# A nanobody against a Granulicella probable Fe(2+)-trafficking protein

The binder covers a patch of helices and loops on its target, the probable Fe(2+)-trafficking protein from Granulicella. One loop presents a phenylalanine and an aspartate, and another a proline and a tryptophan. The helices add an arginine, two glutamines and several nonpolar side chains.

Target sequence: MDHMVFCTKYKAEMKGLPEPPFDSEFGQKIYKNVSEKAWGEWVERQKMLLNEYRLQPWTREAQEFLVEQMNEFFFGEGGALPKEYVAPK

Starting nanobody (VHH), 114 residues: DVQLQESGGGLVQAGGSLRLSCAASGSISSIDSAGWWRQAPGKEREFVARINILRIEELADSVKGRFTISIDSAENTLALQMNRLKPEDTAVYYCFARGKREYWGQGTQVTVSS

All structures and binding changes here come from computational prediction, with nothing measured in the lab. Numbering is sequential along each chain and follows no antibody scheme. Each variant is made from, and compared with, the working design, meaning the best binder so far.

## The binder's loops and the target's Trp58, Arg60 and Asp23

Q: Say we engineer E58K into the binder. Is the prediction a gain, a loss, or no real change in binding?

A: A large loss. The binder's Glu58, in CDR2, rests against the target's Trp58, and with lysine there is no reliable model of the complex. The charge reversal may disturb the local arrangement, since the binder's positive Arg50 lies against the same tryptophan.

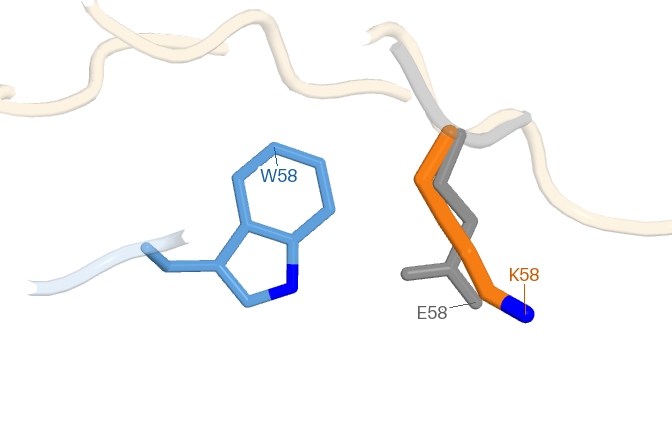
E58K overlaid on the earlier pose, with the old side chain in gray, the new one in orange and the target's Trp58 in blue. Dashes in these pictures mark polar contacts in a single prediction; the text counts only contacts that most of the models share.

Q: What's the predicted binding verdict on S30D?

A: Unfavorable: weaker binding. Ser30, in CDR1, makes a backbone hydrogen bond to the target's Arg60. An aspartate near an arginine sounds attractive, yet this variant cannot be placed with confidence, and the contacts do not show why.

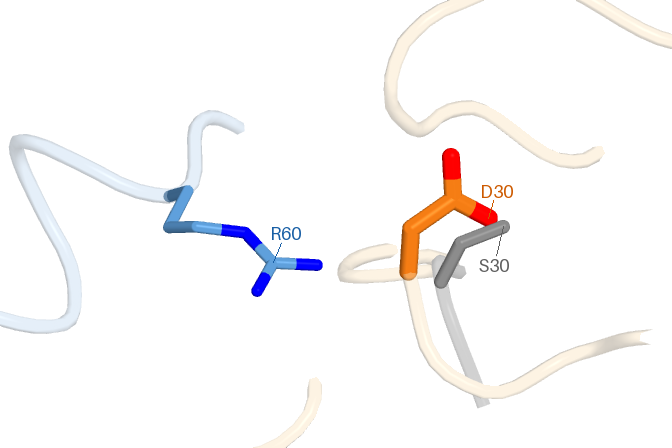
S30D overlaid on the earlier pose, beside the target's Arg60.

Q: Which direction does the computed affinity move with R55S?

A: Sharply downward. Arg55, in CDR2, lies against the target's Phe22 and forms a salt bridge with its Asp23. Serine has neither the reach nor the charge for these roles, which probably explains why no dependable binding mode emerges.

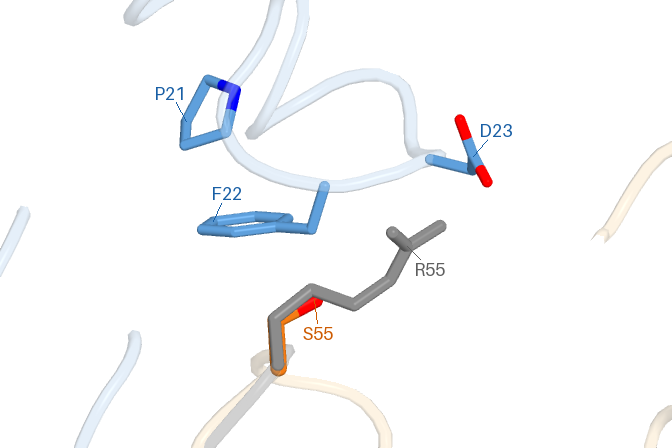
R55S on the earlier pose, with the target's Pro21, Phe22 and Asp23.

Q: In your opinion, does S30F+R98P push the predicted affinity up or down?

A: Down, by a long way. Beforehand, the binder's Ser30 has its backbone bond to the target's Arg60, while Arg98 in CDR3 grazes the target's Trp58 and Thr59. The variant's placement is uncertain. The ring could crowd CDR1, or proline could bend CDR3, but the effects cannot be separated.

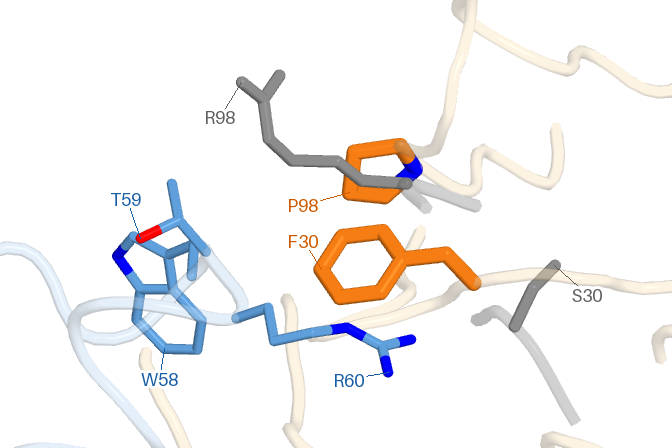
S30F+R98P on the earlier pose, near the target's Trp58, Thr59 and Arg60.

Q: For modelled binding, is the R55Y variant an upgrade or a downgrade?

A: A downgrade, with no trustworthy bound structure. Tyrosine could in principle take over the packing of the binder's Arg55 against the target's Phe22. Being neutral, however, it cannot replace the salt bridge to the target's Asp23. The starting sequence remains the working design.

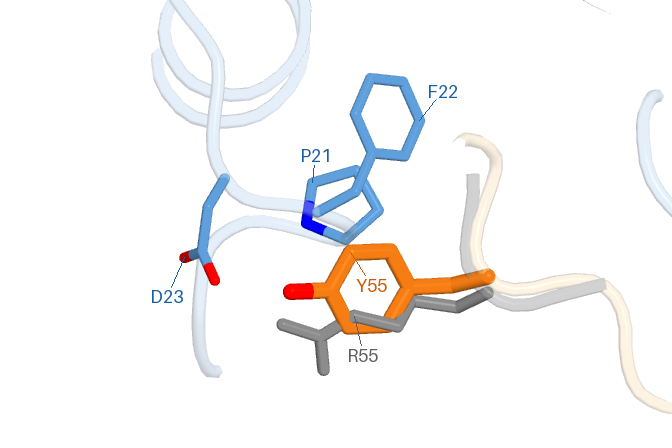
R55Y on the earlier pose, facing the target's Pro21, Phe22 and Asp23.

Q: Suppose we put I31F into the binder. Should we expect a gain, a loss, or no real change in binding?

A: A gain, and I31F joins the working design. Neither isoleucine nor phenylalanine at this CDR1 position keeps a consistent contact with the target, so the contacts do not explain the result. An indirect effect on loop shape is one possibility.

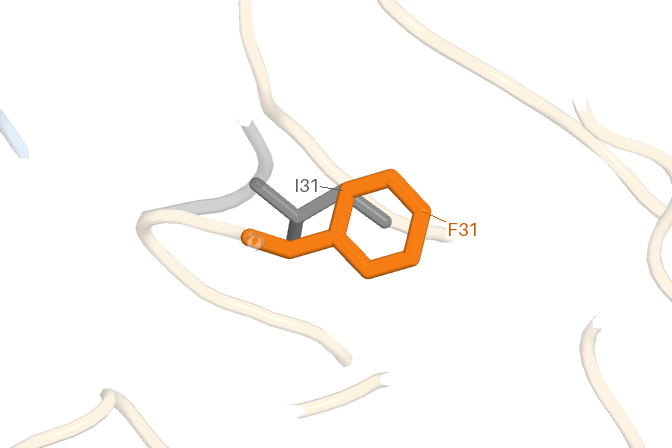
I31F, with no target residue close enough to be drawn.

## Around the target's Pro57 and Trp58

Q: What's the verdict on I56W for predicted binding?

A: Unfavorable: much weaker binding. Ile56, in CDR2, nestles against the target's Gln46 and Pro57, whereas the tryptophan variant has no convincing fit. A space that suits a compact, branched side chain may be too tight for a double ring.

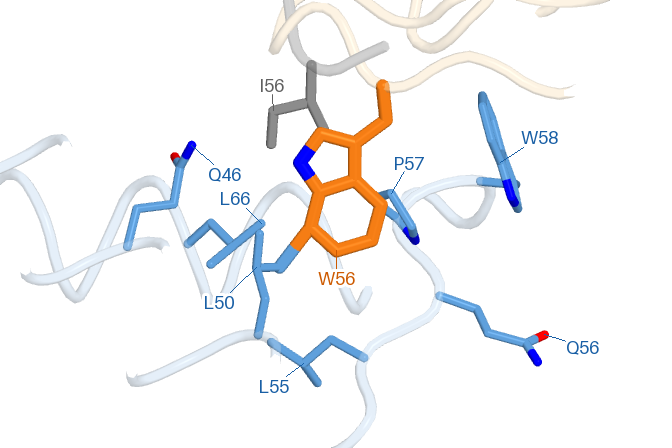
I56W among target residues including Gln46, Leu50, Pro57, Trp58 and Leu66.

Q: Which way does the modelled affinity move with I56Y?

A: Steeply downward. The binder's Ile56 again gives up its place against the target's Gln46 and Pro57, and no clear arrangement follows. Tyrosine is smaller than tryptophan but still longer and flatter than isoleucine, suggesting that aromatic rings fit this site poorly.

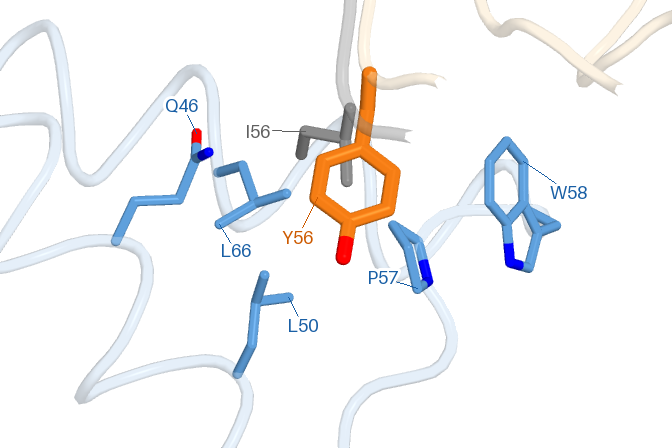
I56Y with the target's Gln46, Leu50, Pro57, Trp58 and Leu66.

Q: Would you say E57Y pushes the computed affinity up or down?

A: Neither direction, it seems. Glutamate and tyrosine at this CDR2 position both just brush the target's Trp58. Elsewhere, the binder's Asp32 gains packing against the target's Thr59, and framework Ser73 against the target's Asp23. These additions bring no evident benefit, and the working design keeps Glu57.

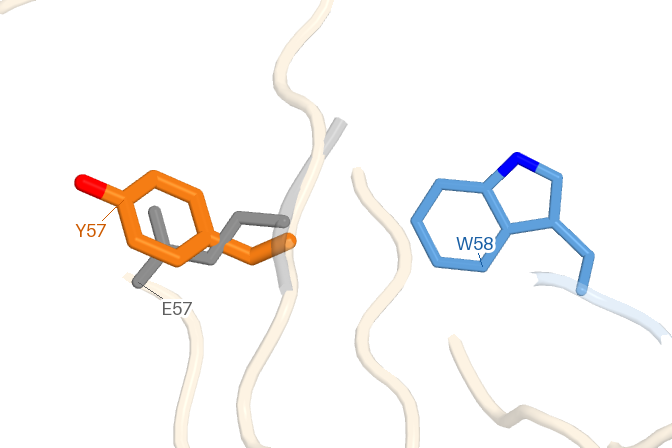
E57Y beside the target's Trp58.

Q: For predicted binding, is S29N+I56L an upgrade or a downgrade?

A: A severe downgrade. Ser29 in CDR1 lightly touches the target's Asp23, and the binder's Ile56 sits against the target's Gln46 and Pro57. After the change, the docking is unresolved. Leucine matches isoleucine in size but branches differently, so shape may matter, although S29N could also be responsible.

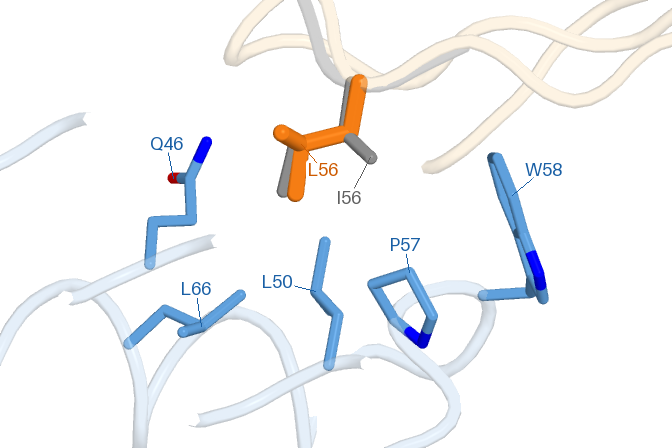
I56L on the earlier pose, with the target's Gln46, Leu50, Pro57, Trp58 and Leu66.

Q: Say we introduce L54F+I56D. Gain, loss, or no real change in computed binding?

A: A heavy loss. Leu54 in CDR2 fits among the target's Phe22, Gln63, Leu66, Val67 and Met70, while the binder's Ile56 covers the target's Gln46 and Pro57. The variant yields no reliable complex. Phenylalanine may overfill the first site, and burying aspartate at the second would be costly, but neither mutation is tested alone.

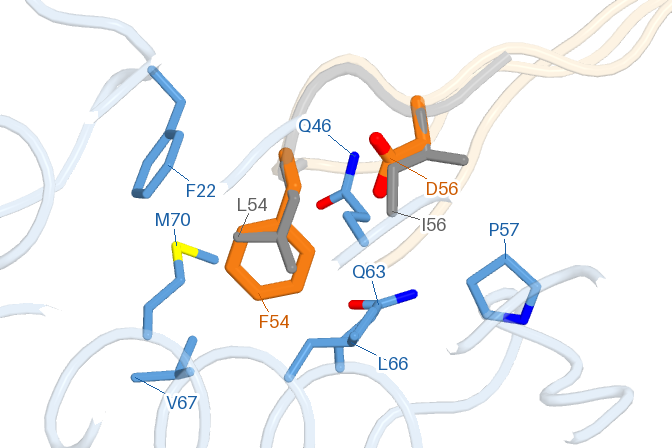
L54F+I56D on the earlier pose, with the target's Phe22, Gln46, Pro57, Gln63, Leu66, Val67 and Met70.

## CDR2 between the target's Phe22 and Trp58 loops

Q: What's the predicted binding verdict on R55Y, now that the binder carries Phe31?

A: Unfavorable: far weaker binding. In this working design, the binder's Arg55 engages the target through its salt bridge to Asp23. Tyrosine removes the charge that this pairing needs, a likely reason why the variant has no well-defined position on the target.

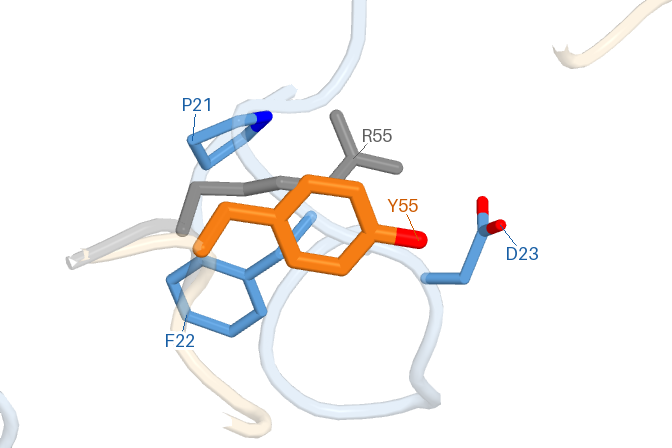
R55Y overlaid on the earlier pose, near the target's Pro21, Phe22 and Asp23.

Q: Where does the expected affinity go with S30D+R55G?

A: Far downward. The binder's Ser30 now only skims the target's Arg60, while Arg55 of CDR2 pairs with the target's Asp23. Glycine removes that pairing and may loosen the loop, and the resulting geometry is uncertain. S30D is unfavorable by itself in the starting design, so both mutations may contribute.

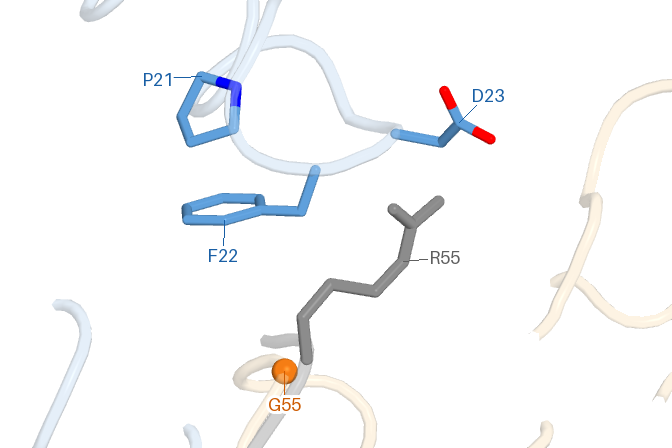
R55G on the earlier pose, with the target's Pro21, Phe22 and Asp23.

Q: Do you think I51H pushes the modelled affinity up or down?

A: Down, markedly. Ile51 in CDR2 hardly meets the target's Trp58, so direct contact does little to explain why the histidine variant lacks a credible bound model. Isoleucine may support the loop from within, a job less suited to a polar ring.

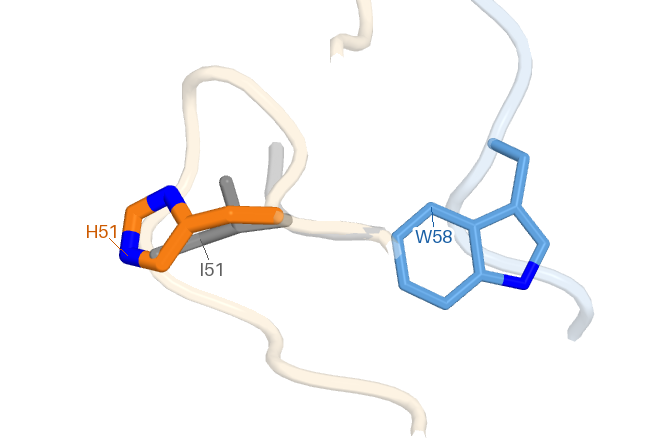
I51H on the earlier pose, next to the target's Trp58.

Q: For computed binding, is the I53W variant an upgrade or a downgrade?

A: An upgrade, and the working design now carries I31F+I53W. Ile53 in CDR2 only grazes the target's Phe22 and Gln63. Tryptophan lies against the target's Phe22 and Val67 and forms a hydrogen bond with its Gln63. A broad ring bearing an NH group seems well matched to this mix of nonpolar and polar neighbors. The gain comes even though the binder's Asn52 stops packing against that glutamine.

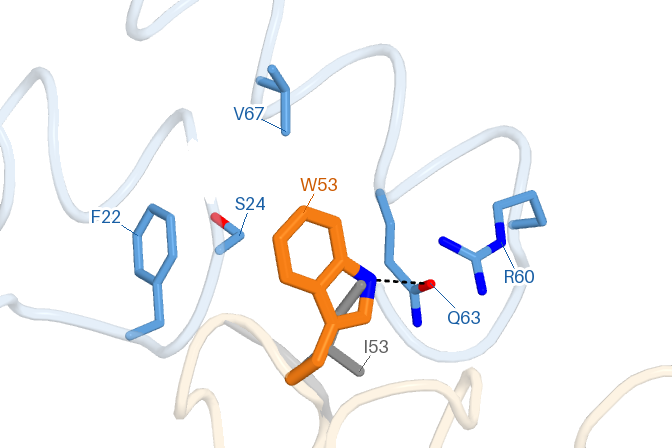
I53W with the target's Phe22, Ser24, Arg60, Gln63 and Val67.

Q: Say we build R50Y into the binder. Is a gain, a loss, or no real change in binding predicted?

A: A large loss. Arg50 in CDR2 lies against the target's Trp58, and with tyrosine the binder cannot be docked reliably. Arginine may offer a cation–π attraction to that ring or pair with the binder's Glu58, and a neutral side chain would forfeit the charge behind either.

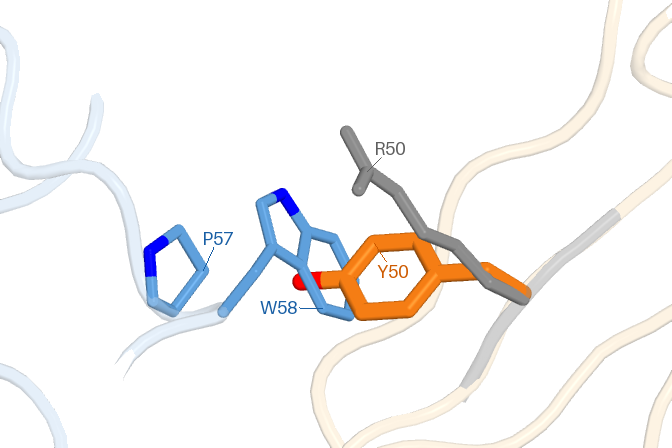
R50Y on the earlier pose, beside the target's Pro57 and Trp58.

Q: What's the modelled binding verdict on E57T+R98K?

A: Favorable: stronger binding, and both mutations enter the working design. Thr57 in CDR2, like the glutamate before it, makes only glancing contact with the target's Trp58. In CDR3, neither Arg98 nor Lys98 touches the target consistently. The contacts leave the gain unexplained, and neither mutation can be credited alone.

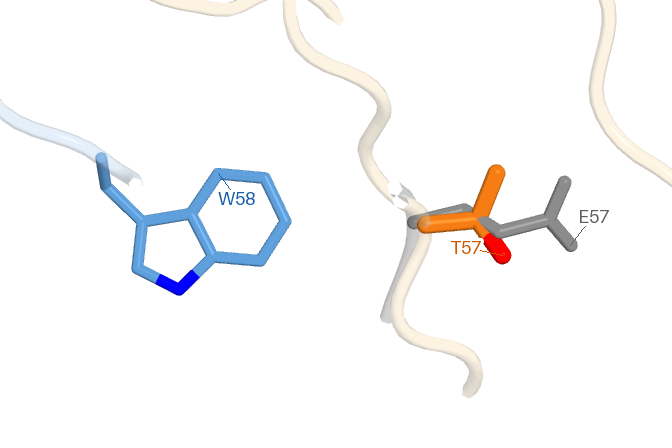
E57T near the target's Trp58.

Q: Which direction does the predicted affinity move with R55Y in this working design?

A: Sharply downward, so arginine stays. The binder's Arg55 here makes a hydrogen bond to the backbone of the target's Pro21, packs against its Phe22 and pairs with its Asp23. Tyrosine probably cannot reproduce that combination, and it again gives no dependable complex.

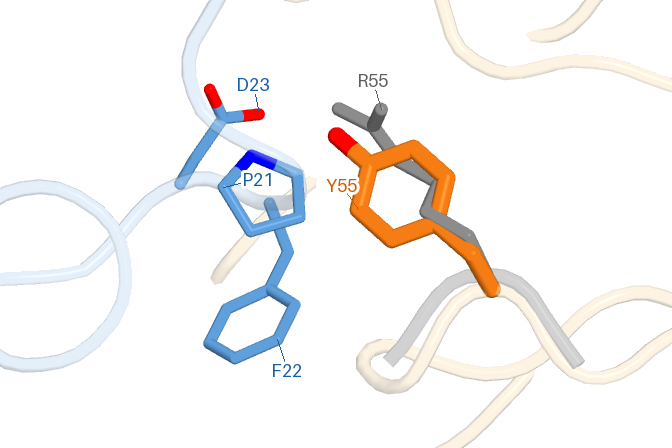
R55Y laid onto the earlier pose, alongside the target's Pro21, Phe22 and Asp23.

## The whole interface

The best design overall carries I31F+I53W+E57T+R98K. It is predicted to bind far better than the start, with moderate confidence in the modelled interface.

Final sequence: DVQLQESGGGLVQAGGSLRLSCAASGSISSFDSAGWWRQAPGKEREFVARINWLRITELADSVKGRFTISIDSAENTLALQMNRLKPEDTAVYYCFAKGKREYWGQGTQVTVSS

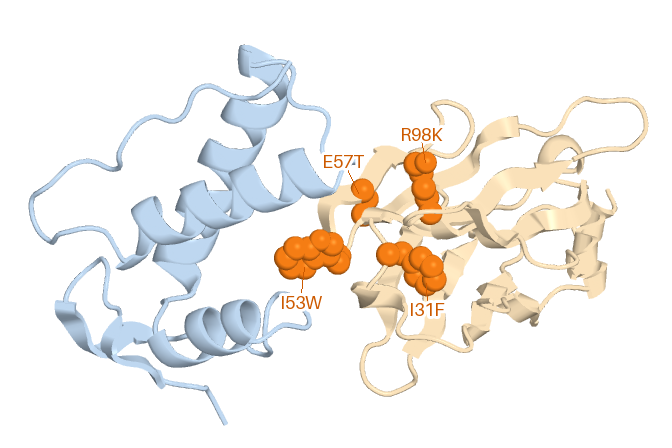
The final complex, with the target in pale blue, the binder in pale orange and the side chains that differ from the start as orange spheres.

The predictions favor a binder that grips mainly through CDR2. Its Trp53 and Leu54 supply nonpolar bulk against the target's Phe22 and the helix bearing Gln63, Leu66, Val67 and Met70. Its compact Ile56 fits against the target's Gln46, Leu50 and Pro57.

Charged and polar side chains surround this core. The binder's long, positive Arg55 pairs with the target's Asp23, which also takes hydrogen bonds from the binder's Ser29 and Ser73. The target's Trp58 is held by the binder's Ser33, Arg50, Asn52 and Glu58, and the target's Arg60 by the binder's Ser30 and Asp32. Outside the main contacts, the predictions favor Phe31 and the combination of Thr57 and Lys98 in the binder, for reasons that remain unclear.

They disfavor replacing the binder's Arg50 or Arg55 with the neutral residues tried, reversing the charge of Glu58, or placing aspartate at position 30 or histidine at position 51. Aromatic bulk depends on location: the predictions reward it at binder position 53, where isoleucine scarcely reaches the target, and penalize it at position 56, where isoleucine already fits.